# Substitutions in a nanobody against a Roizmanbacteria endonuclease

The target is an endonuclease from Candidatus Roizmanbacteria, possibly a single domain of it: MHYFYILRCSGNSLYCGQTTSIGRRIKEHNEDPKKSARYTWGRRPVRLVYFEEYKTLSDVLKRELEVKSWTKKKKELLVESWKAGKK

The starting nanobody, numbered sequentially along its chain, is: QVQLVESGGGLVQPGGSLRLSCAASGFTGKIIFMSWVRQAPGEGFEWVSSILEGGGTYDGDSAKGRFTTSRDDAKNTLYLQMSNLQPEDTGVYYCATPKGSRGPVQQWSWGQGTQVTVSS

Predicted starting complex, target first:
Amino acid sequence: MHYFYILRCSGNSLYCGQTTSIGRRIKEHNEDPKKSARYTWGRRPVRLVYFEEYKTLSDVLKRELEVKSWTKKKKELLVESWKAGKK
Amino acid sequence: QVQLVESGGGLVQPGGSLRLSCAASGFTGKIIFMSWVRQAPGEGFEWVSSILEGGGTYDGDSAKGRFTTSRDDAKNTLYLQMSNLQPEDTGVYYCATPKGSRGPVQQWSWGQGTQVTVSS
Repeated sequence: MHYFYILRCSGNSLYCGQTTSIGRRIKEHNEDPKKSARYTWGRRPVRLVYFEEYKTLSDVLKRELEVKSWTKKKKELLVESWKAGKK
Repeated sequence: QVQLVESGGGLVQPGGSLRLSCAASGFTGKIIFMSWVRQAPGEGFEWVSSILEGGGTYDGDSAKGRFTTSRDDAKNTLYLQMSNLQPEDTGVYYCATPKGSRGPVQQWSWGQGTQVTVSS
């Protein structure tokens, strides 16, 4: 299983990525300077605010590329779809 | 089909403690993300806390310093340990988990809720 995800960074910016393990990847972003991303390391703590599941790497990479091209406002609309689990 | 069942609610005095449980069934894989959400009488829903696979937690303002969220993956059970309860914490407490589907409105599975009443 492959996951597209969005993190909320300190300072209220968003980061998009993909992984096979959400729990591991978020721990890496917050705690492991060698495995984190440069963008998220300087903006810790980061937290999960959205995810989608995909069966194939090809499909999750297409989704990541698509969402990365969006404005922040459009990404925020996607994050708002988690209202049941977030404010 | 995912099913969530909350338990452990009840009547307590101010300053008291409760532990809520959310038993999950019908999962065919890992539970990635689970949340506690509450609703006071006549109010909207308020996010309380969330827990991620691997044990990381996110706490809402109302939970900070008083509530601890945990999970037992062997039992597929989510817990909310509540302490120093106040009348403002009165409400129905639900657990919820998202499907991880694509789209602007994610579908969530919800439990039936468990009543917490804090009154002298």

All structures and effects described here come from computer prediction rather than measurement, and real binding may differ.

## Q106Y

Binder Q106, in CDR3, rests against target W82. With tyrosine in its place, predicted binding is much weaker, and the starting design stays. The model cannot place this variant reliably, so its contacts are unknown. A rigid aromatic ring may fit poorly where the flexible glutamine lies.

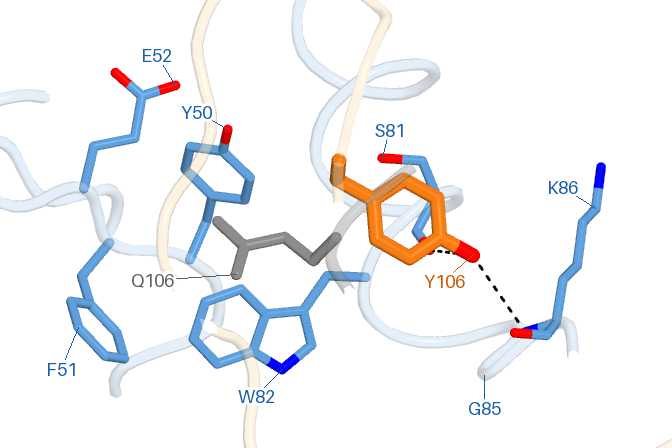
Q106Y near target F51 and W82, with the old side chain gray, the new one orange and target residues blue. Each close-up shows one of several predicted models, with close polar atoms joined by dashes; a bond that most other predictions lack is treated as absent in the text.

## Y58V/G100L/Q106Y

Binder Y58, in CDR2, lies against target R47 and L48 and hydrogen-bonds to the L48 backbone. In CDR3, G100 forms a backbone-to-backbone hydrogen bond with target E53, and Q106 touches target W82.

Predicted binding is far weaker than for the start, with no dependable arrangement of the complex. Q106Y is this damaging alone, so little can be learned about the other two substitutions.

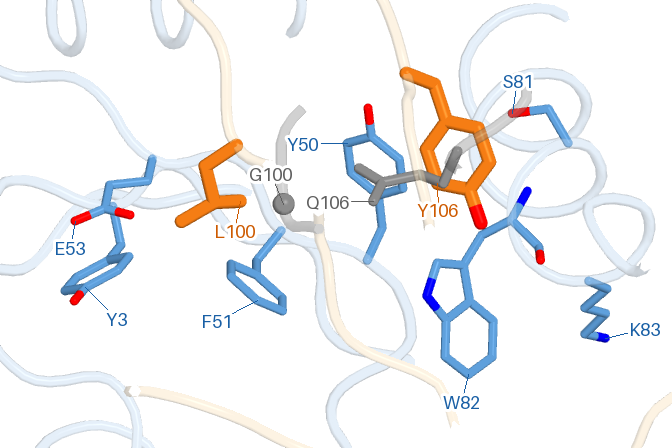
Q106Y and G100L near target F51, E53 and W82.

## G100F/P104G

Both CDR3 residues bond through their backbones, binder G100 to target E53 and P104 to target S81. The variant has weaker predicted binding, and its placement is uncertain. Trading a ring-constrained proline for glycine could loosen the loop, but the two effects cannot be separated.

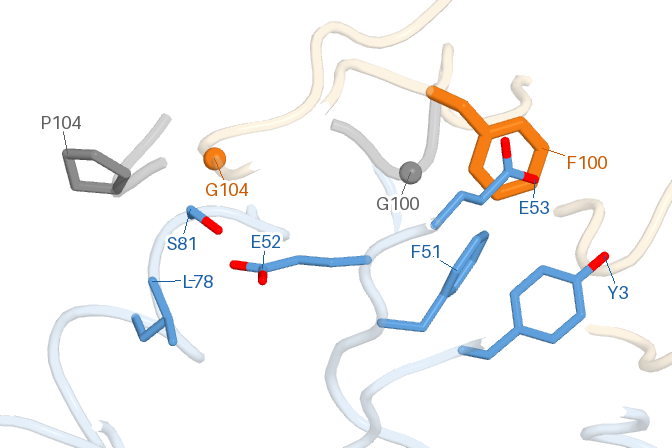
P104G and G100F, laid onto the earlier design's pose, near target F51, E53 and S81.

## G100F/Q106Y

Aromatic rings replace binder G100, the backbone partner of target E53, and Q106, the neighbor of target W82. Predicted binding weakens sharply, and no trustworthy pose emerges. The tyrosine could account for the loss by itself.

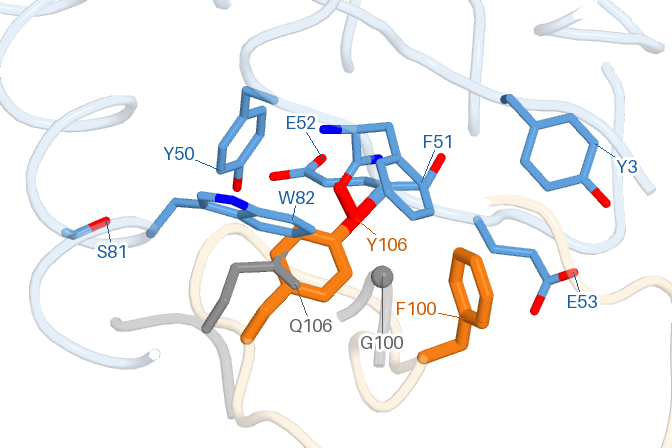
Q106Y and G100F near target F51, E53 and W82.

## E53D/K99V

Binder E53, in CDR2, touches target G23 and hydrogen-bonds to its backbone. Binder K99, in CDR3, only grazes the target's own E53.

Together the substitutions give weaker predicted binding. Binder D53 keeps the hydrogen bond but loses the packing, V99 makes no lasting contact, and binder L52 now reaches target L48. These small changes do not clearly explain the loss or assign it to either substitution.

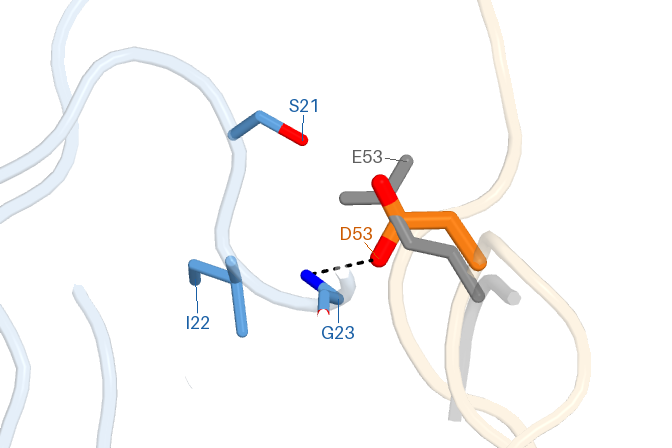
Binder E53D beside target S21, I22 and G23.

## E53D/G100F

This variant shortens binder E53, which bonds to target G23, and adds a ring at G100, which bonds to target E53. Predicted binding is again weaker. The pose is too uncertain to suggest a cause, and the starting design remains the best design so far.

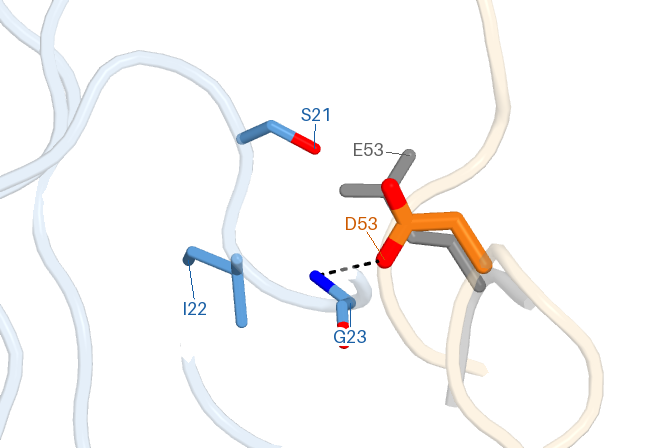
Binder E53D near target S21, I22 and G23.

## G54F

Binder G54, in CDR2, has no persistent contact with the target. Phenylalanine here makes predicted binding much weaker and leaves the nanobody without a reliable position. Glycine allows backbone angles that other residues resist, so it may shape this loop without touching the target, or there may simply be no room for a ring.

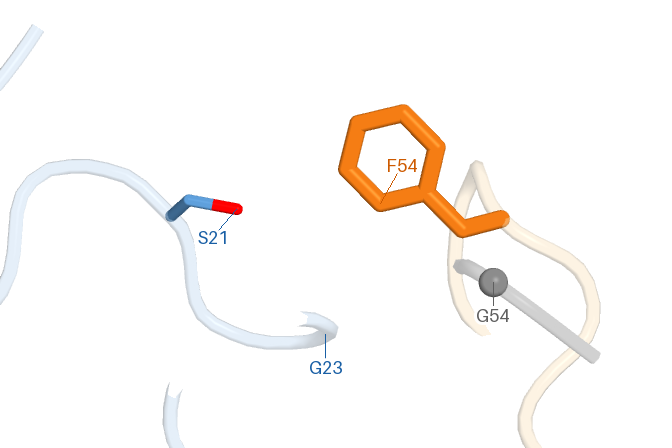
G54F near target S21 and G23.

## I32E/S101N/P104Y

Binder I32, in CDR1, sits against target Y3, I22 and F51. In CDR3, S101 brushes target Y50 and E52, and the P104 backbone bonds to target S81.

A large drop in predicted binding follows, and the model finds no convincing complex. Placing a charged glutamate against a hydrophobic patch is a plausible cause, although no substitution is tested alone.

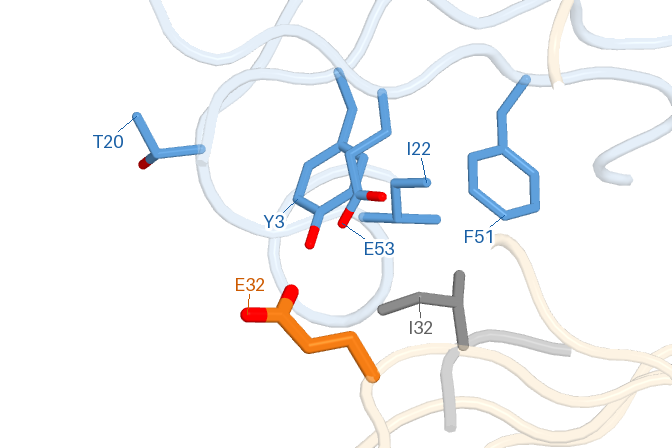
I32E near target Y3, I22 and F51.

## F33Y/L52M/Y58Q

Binder F33, in CDR1, contacts target L48, W82 and K86. In CDR2, L52 touches target G23 and I26, while Y58 lies on target R47 and L48 and bonds to the L48 backbone.

Predicted binding is stronger, and this becomes the best design so far. Y33 keeps target L48 and W82 and exchanges K86 for F51. M52 keeps target I26 and exchanges G23 for L48. Q58 preserves the tyrosine's contacts, including the hydrogen bond. Elsewhere, binder E53 gains a hydrogen bond to target S21, and binder F45 and W110 meet target G85 as W108 leaves it.

The ring and the flexible methionine may cover the hydrophobic surface around target L48 and F51 more fully, but the credit belongs to the three substitutions as a set.

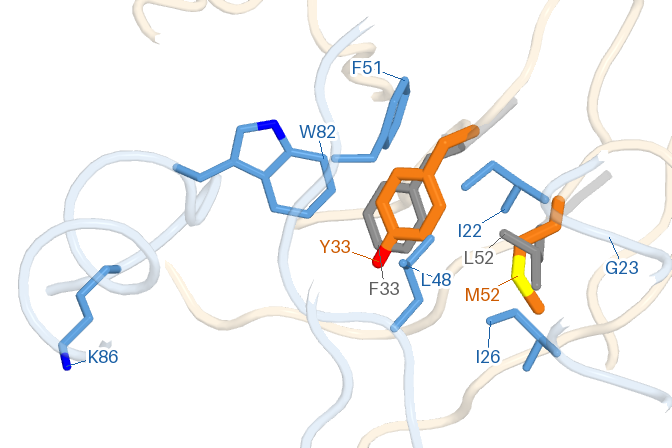
F33Y and L52M among target I26, L48, F51 and W82.

## G100F

In the updated design, binder G100 only skims target E53. With phenylalanine, predicted binding is about the same, and the substitution is not kept. The ring settles against target F51 and E53, so there is evidently room for it, but added contact does not guarantee a gain.

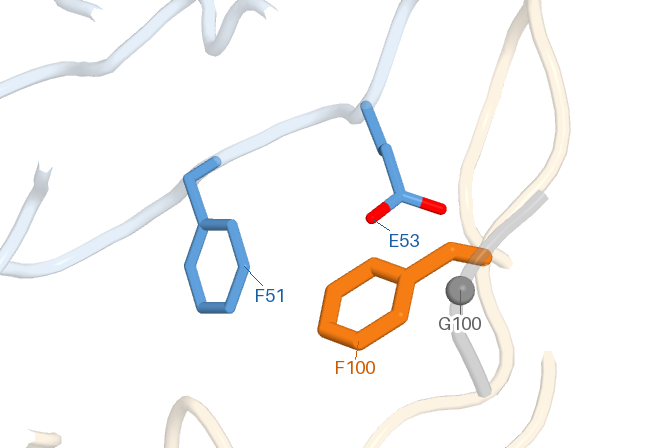
G100F beside target F51 and E53.

## E53D/Q58N/Q106Y

Binder E53 now hydrogen-bonds to target S21 and the backbones of I22 and G23. Q58 touches target R47 and L48 and bonds to the L48 backbone. Q106 rests on target W82 and bonds to both it and the F51 backbone.

This combination is predicted to bind far more weakly, and its pose is unreliable. Tyrosine cannot reproduce the bonding geometry of the glutamine amide, which makes Q106Y a likely suspect, though the two shortened side chains may contribute.

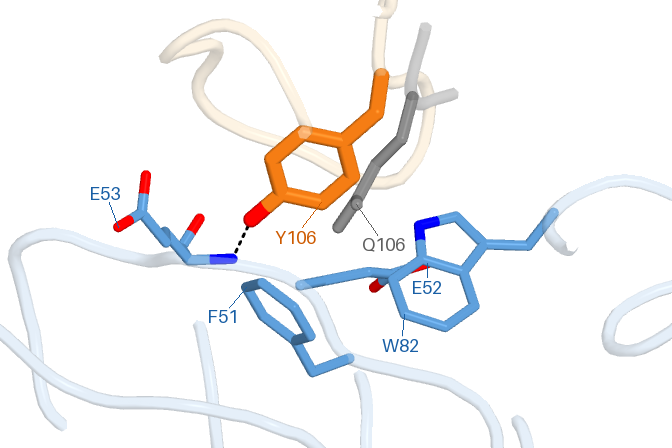
Q106Y near target F51, E52, E53 and W82.

## E53I/G103L/P104G

Binder E53 bonds to target S21, I22 and G23. In CDR3, G103 lightly touches target E52, E53 and Y54, and the P104 backbone bonds to target Y50.

Predicted binding falls steeply, with no credible placement. Isoleucine cannot make side-chain hydrogen bonds, and moving a glycine may reshape CDR3. Either could be responsible.

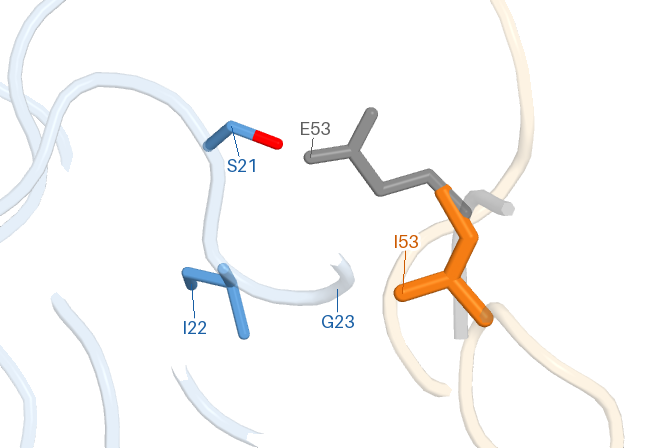
Binder E53I near target S21, I22 and G23.

## P98G

Binder P98, near the base of CDR3, packs against target F51 and W82. Glycine here gives much weaker predicted binding. G98 retains only a glancing contact with F51. The proline ring probably supplies both a nonpolar surface for the two aromatic residues and stiffness for the loop.

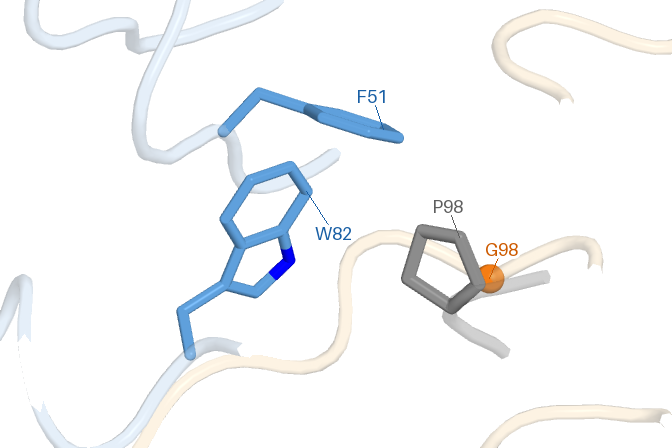
P98G beside target F51 and W82.

## E53D

Binder E53, with its hydrogen bonds to target S21, I22 and G23, is shortened by one carbon. Predicted binding becomes stronger, and D53 joins Y33, M52 and Q58 in the best design so far.

Aspartate keeps the bonds to target S21 and G23 but loses the one to I22. Binder M52 now touches target I22, while W110 leaves target G85. The shorter acid may let CDR2 sit closer to the start of the target helix, where exposed backbone NH groups suit a carboxylate. The earlier losses involving E53D may therefore reflect its companion substitutions or the different surrounding sequence.

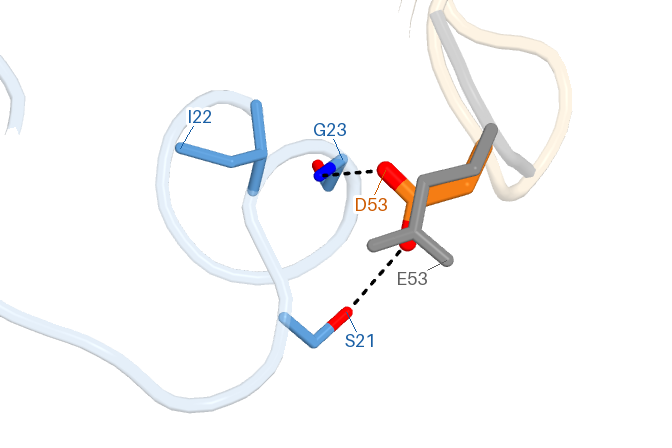
Binder E53D beside target S21, I22 and G23.

## G100A

Binder G100, which makes only faint contact with target E53, gains a methyl group. Predicted binding is essentially unchanged, so glycine stays. A100 has no consistent target contact, suggesting that a methyl group is tolerated but too short to help.

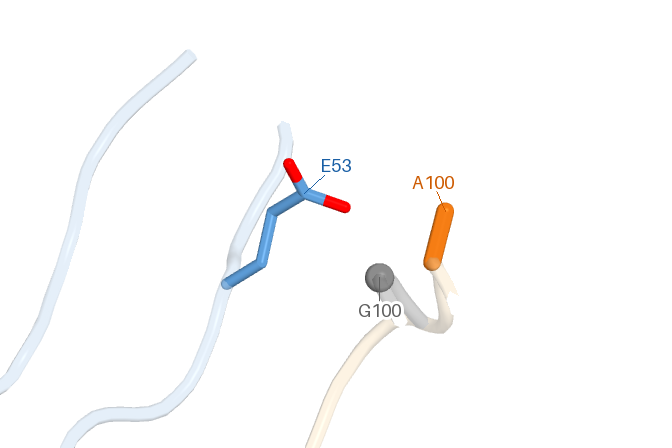
G100A near target E53.

## G56V/G100F

Binder G56, in CDR2, makes no regular contact with the target, and G100 just grazes target E53. The pair yields stronger predicted binding, and both substitutions are kept.

V56 packs against G23 and K27 on the target helix, and binder M52 also reaches G23. F100 lies across target F51, E52 and E53. Valine plausibly covers the surface left open by the target's glycine. Since G100F alone makes little difference before E53D is added, V56 may supply much of the gain, but it is never tested alone.

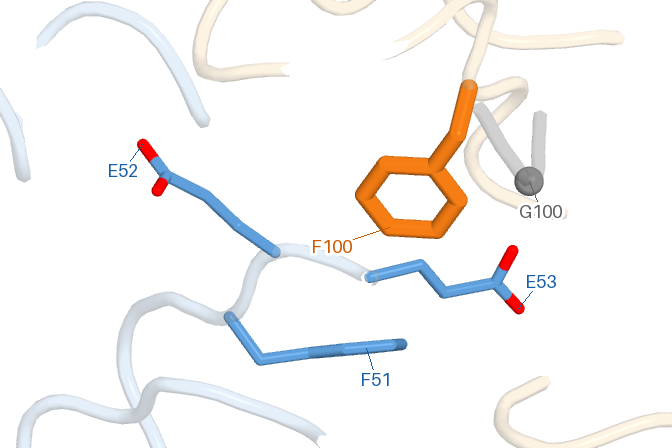
G100F against target F51, E52 and E53.

## The resulting design

The best design overall carries F33Y/L52M/E53D/G56V/Y58Q/G100F. Its interface is modelled with confidence, and its predicted binding is much stronger than that of the start.

Its sequence is: QVQLVESGGGLVQPGGSLRLSCAASGFTGKIIYMSWVRQAPGEGFEWVSSIMDGGVTQDGDSAKGRFTTSRDDAKNTLYLQMSNLQPEDTGVYYCATPKFSRGPVQQWSWGQGTQVTVSS

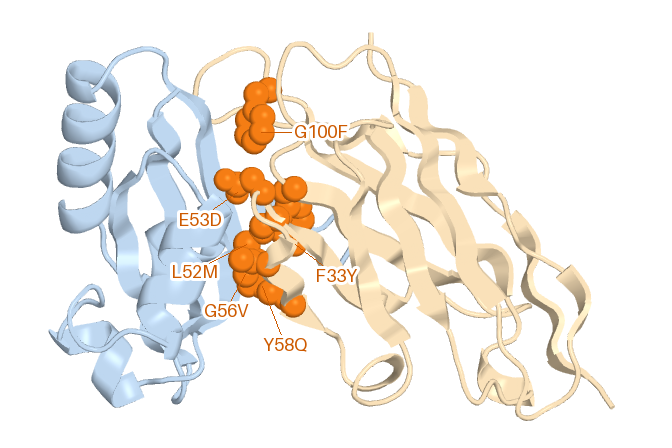
The whole final complex, with the target pale blue, the binder pale orange and side chains that differ from the start as orange spheres.

## What the predictions favor against this target

The predictions favor nonpolar cover for target Y3, I22, I26, L48, F51 and W82. Binder I32, Y33, M52 and P98 provide it, and framework W47 and W110, with CDR3 W108, extend the interface over target W82 to K86.

Along the target helix, they favor a short acid at binder position 53, bonding to target S21 and G23, and a compact hydrophobic residue at 56, beside target G23 and K27. Glutamine at binder 58 retains the bond to the target L48 backbone. Binder position 100 accepts glycine, alanine or phenylalanine in the improved designs.

The clearest things to avoid in the binder are tyrosine at 106, phenylalanine at 54 and glycine at 98, each of which alone greatly weakens predicted binding. A charge at 32, a hydrophobic residue at 53 and replacement of P104 also look unfavorable, although that evidence comes only from combined substitutions.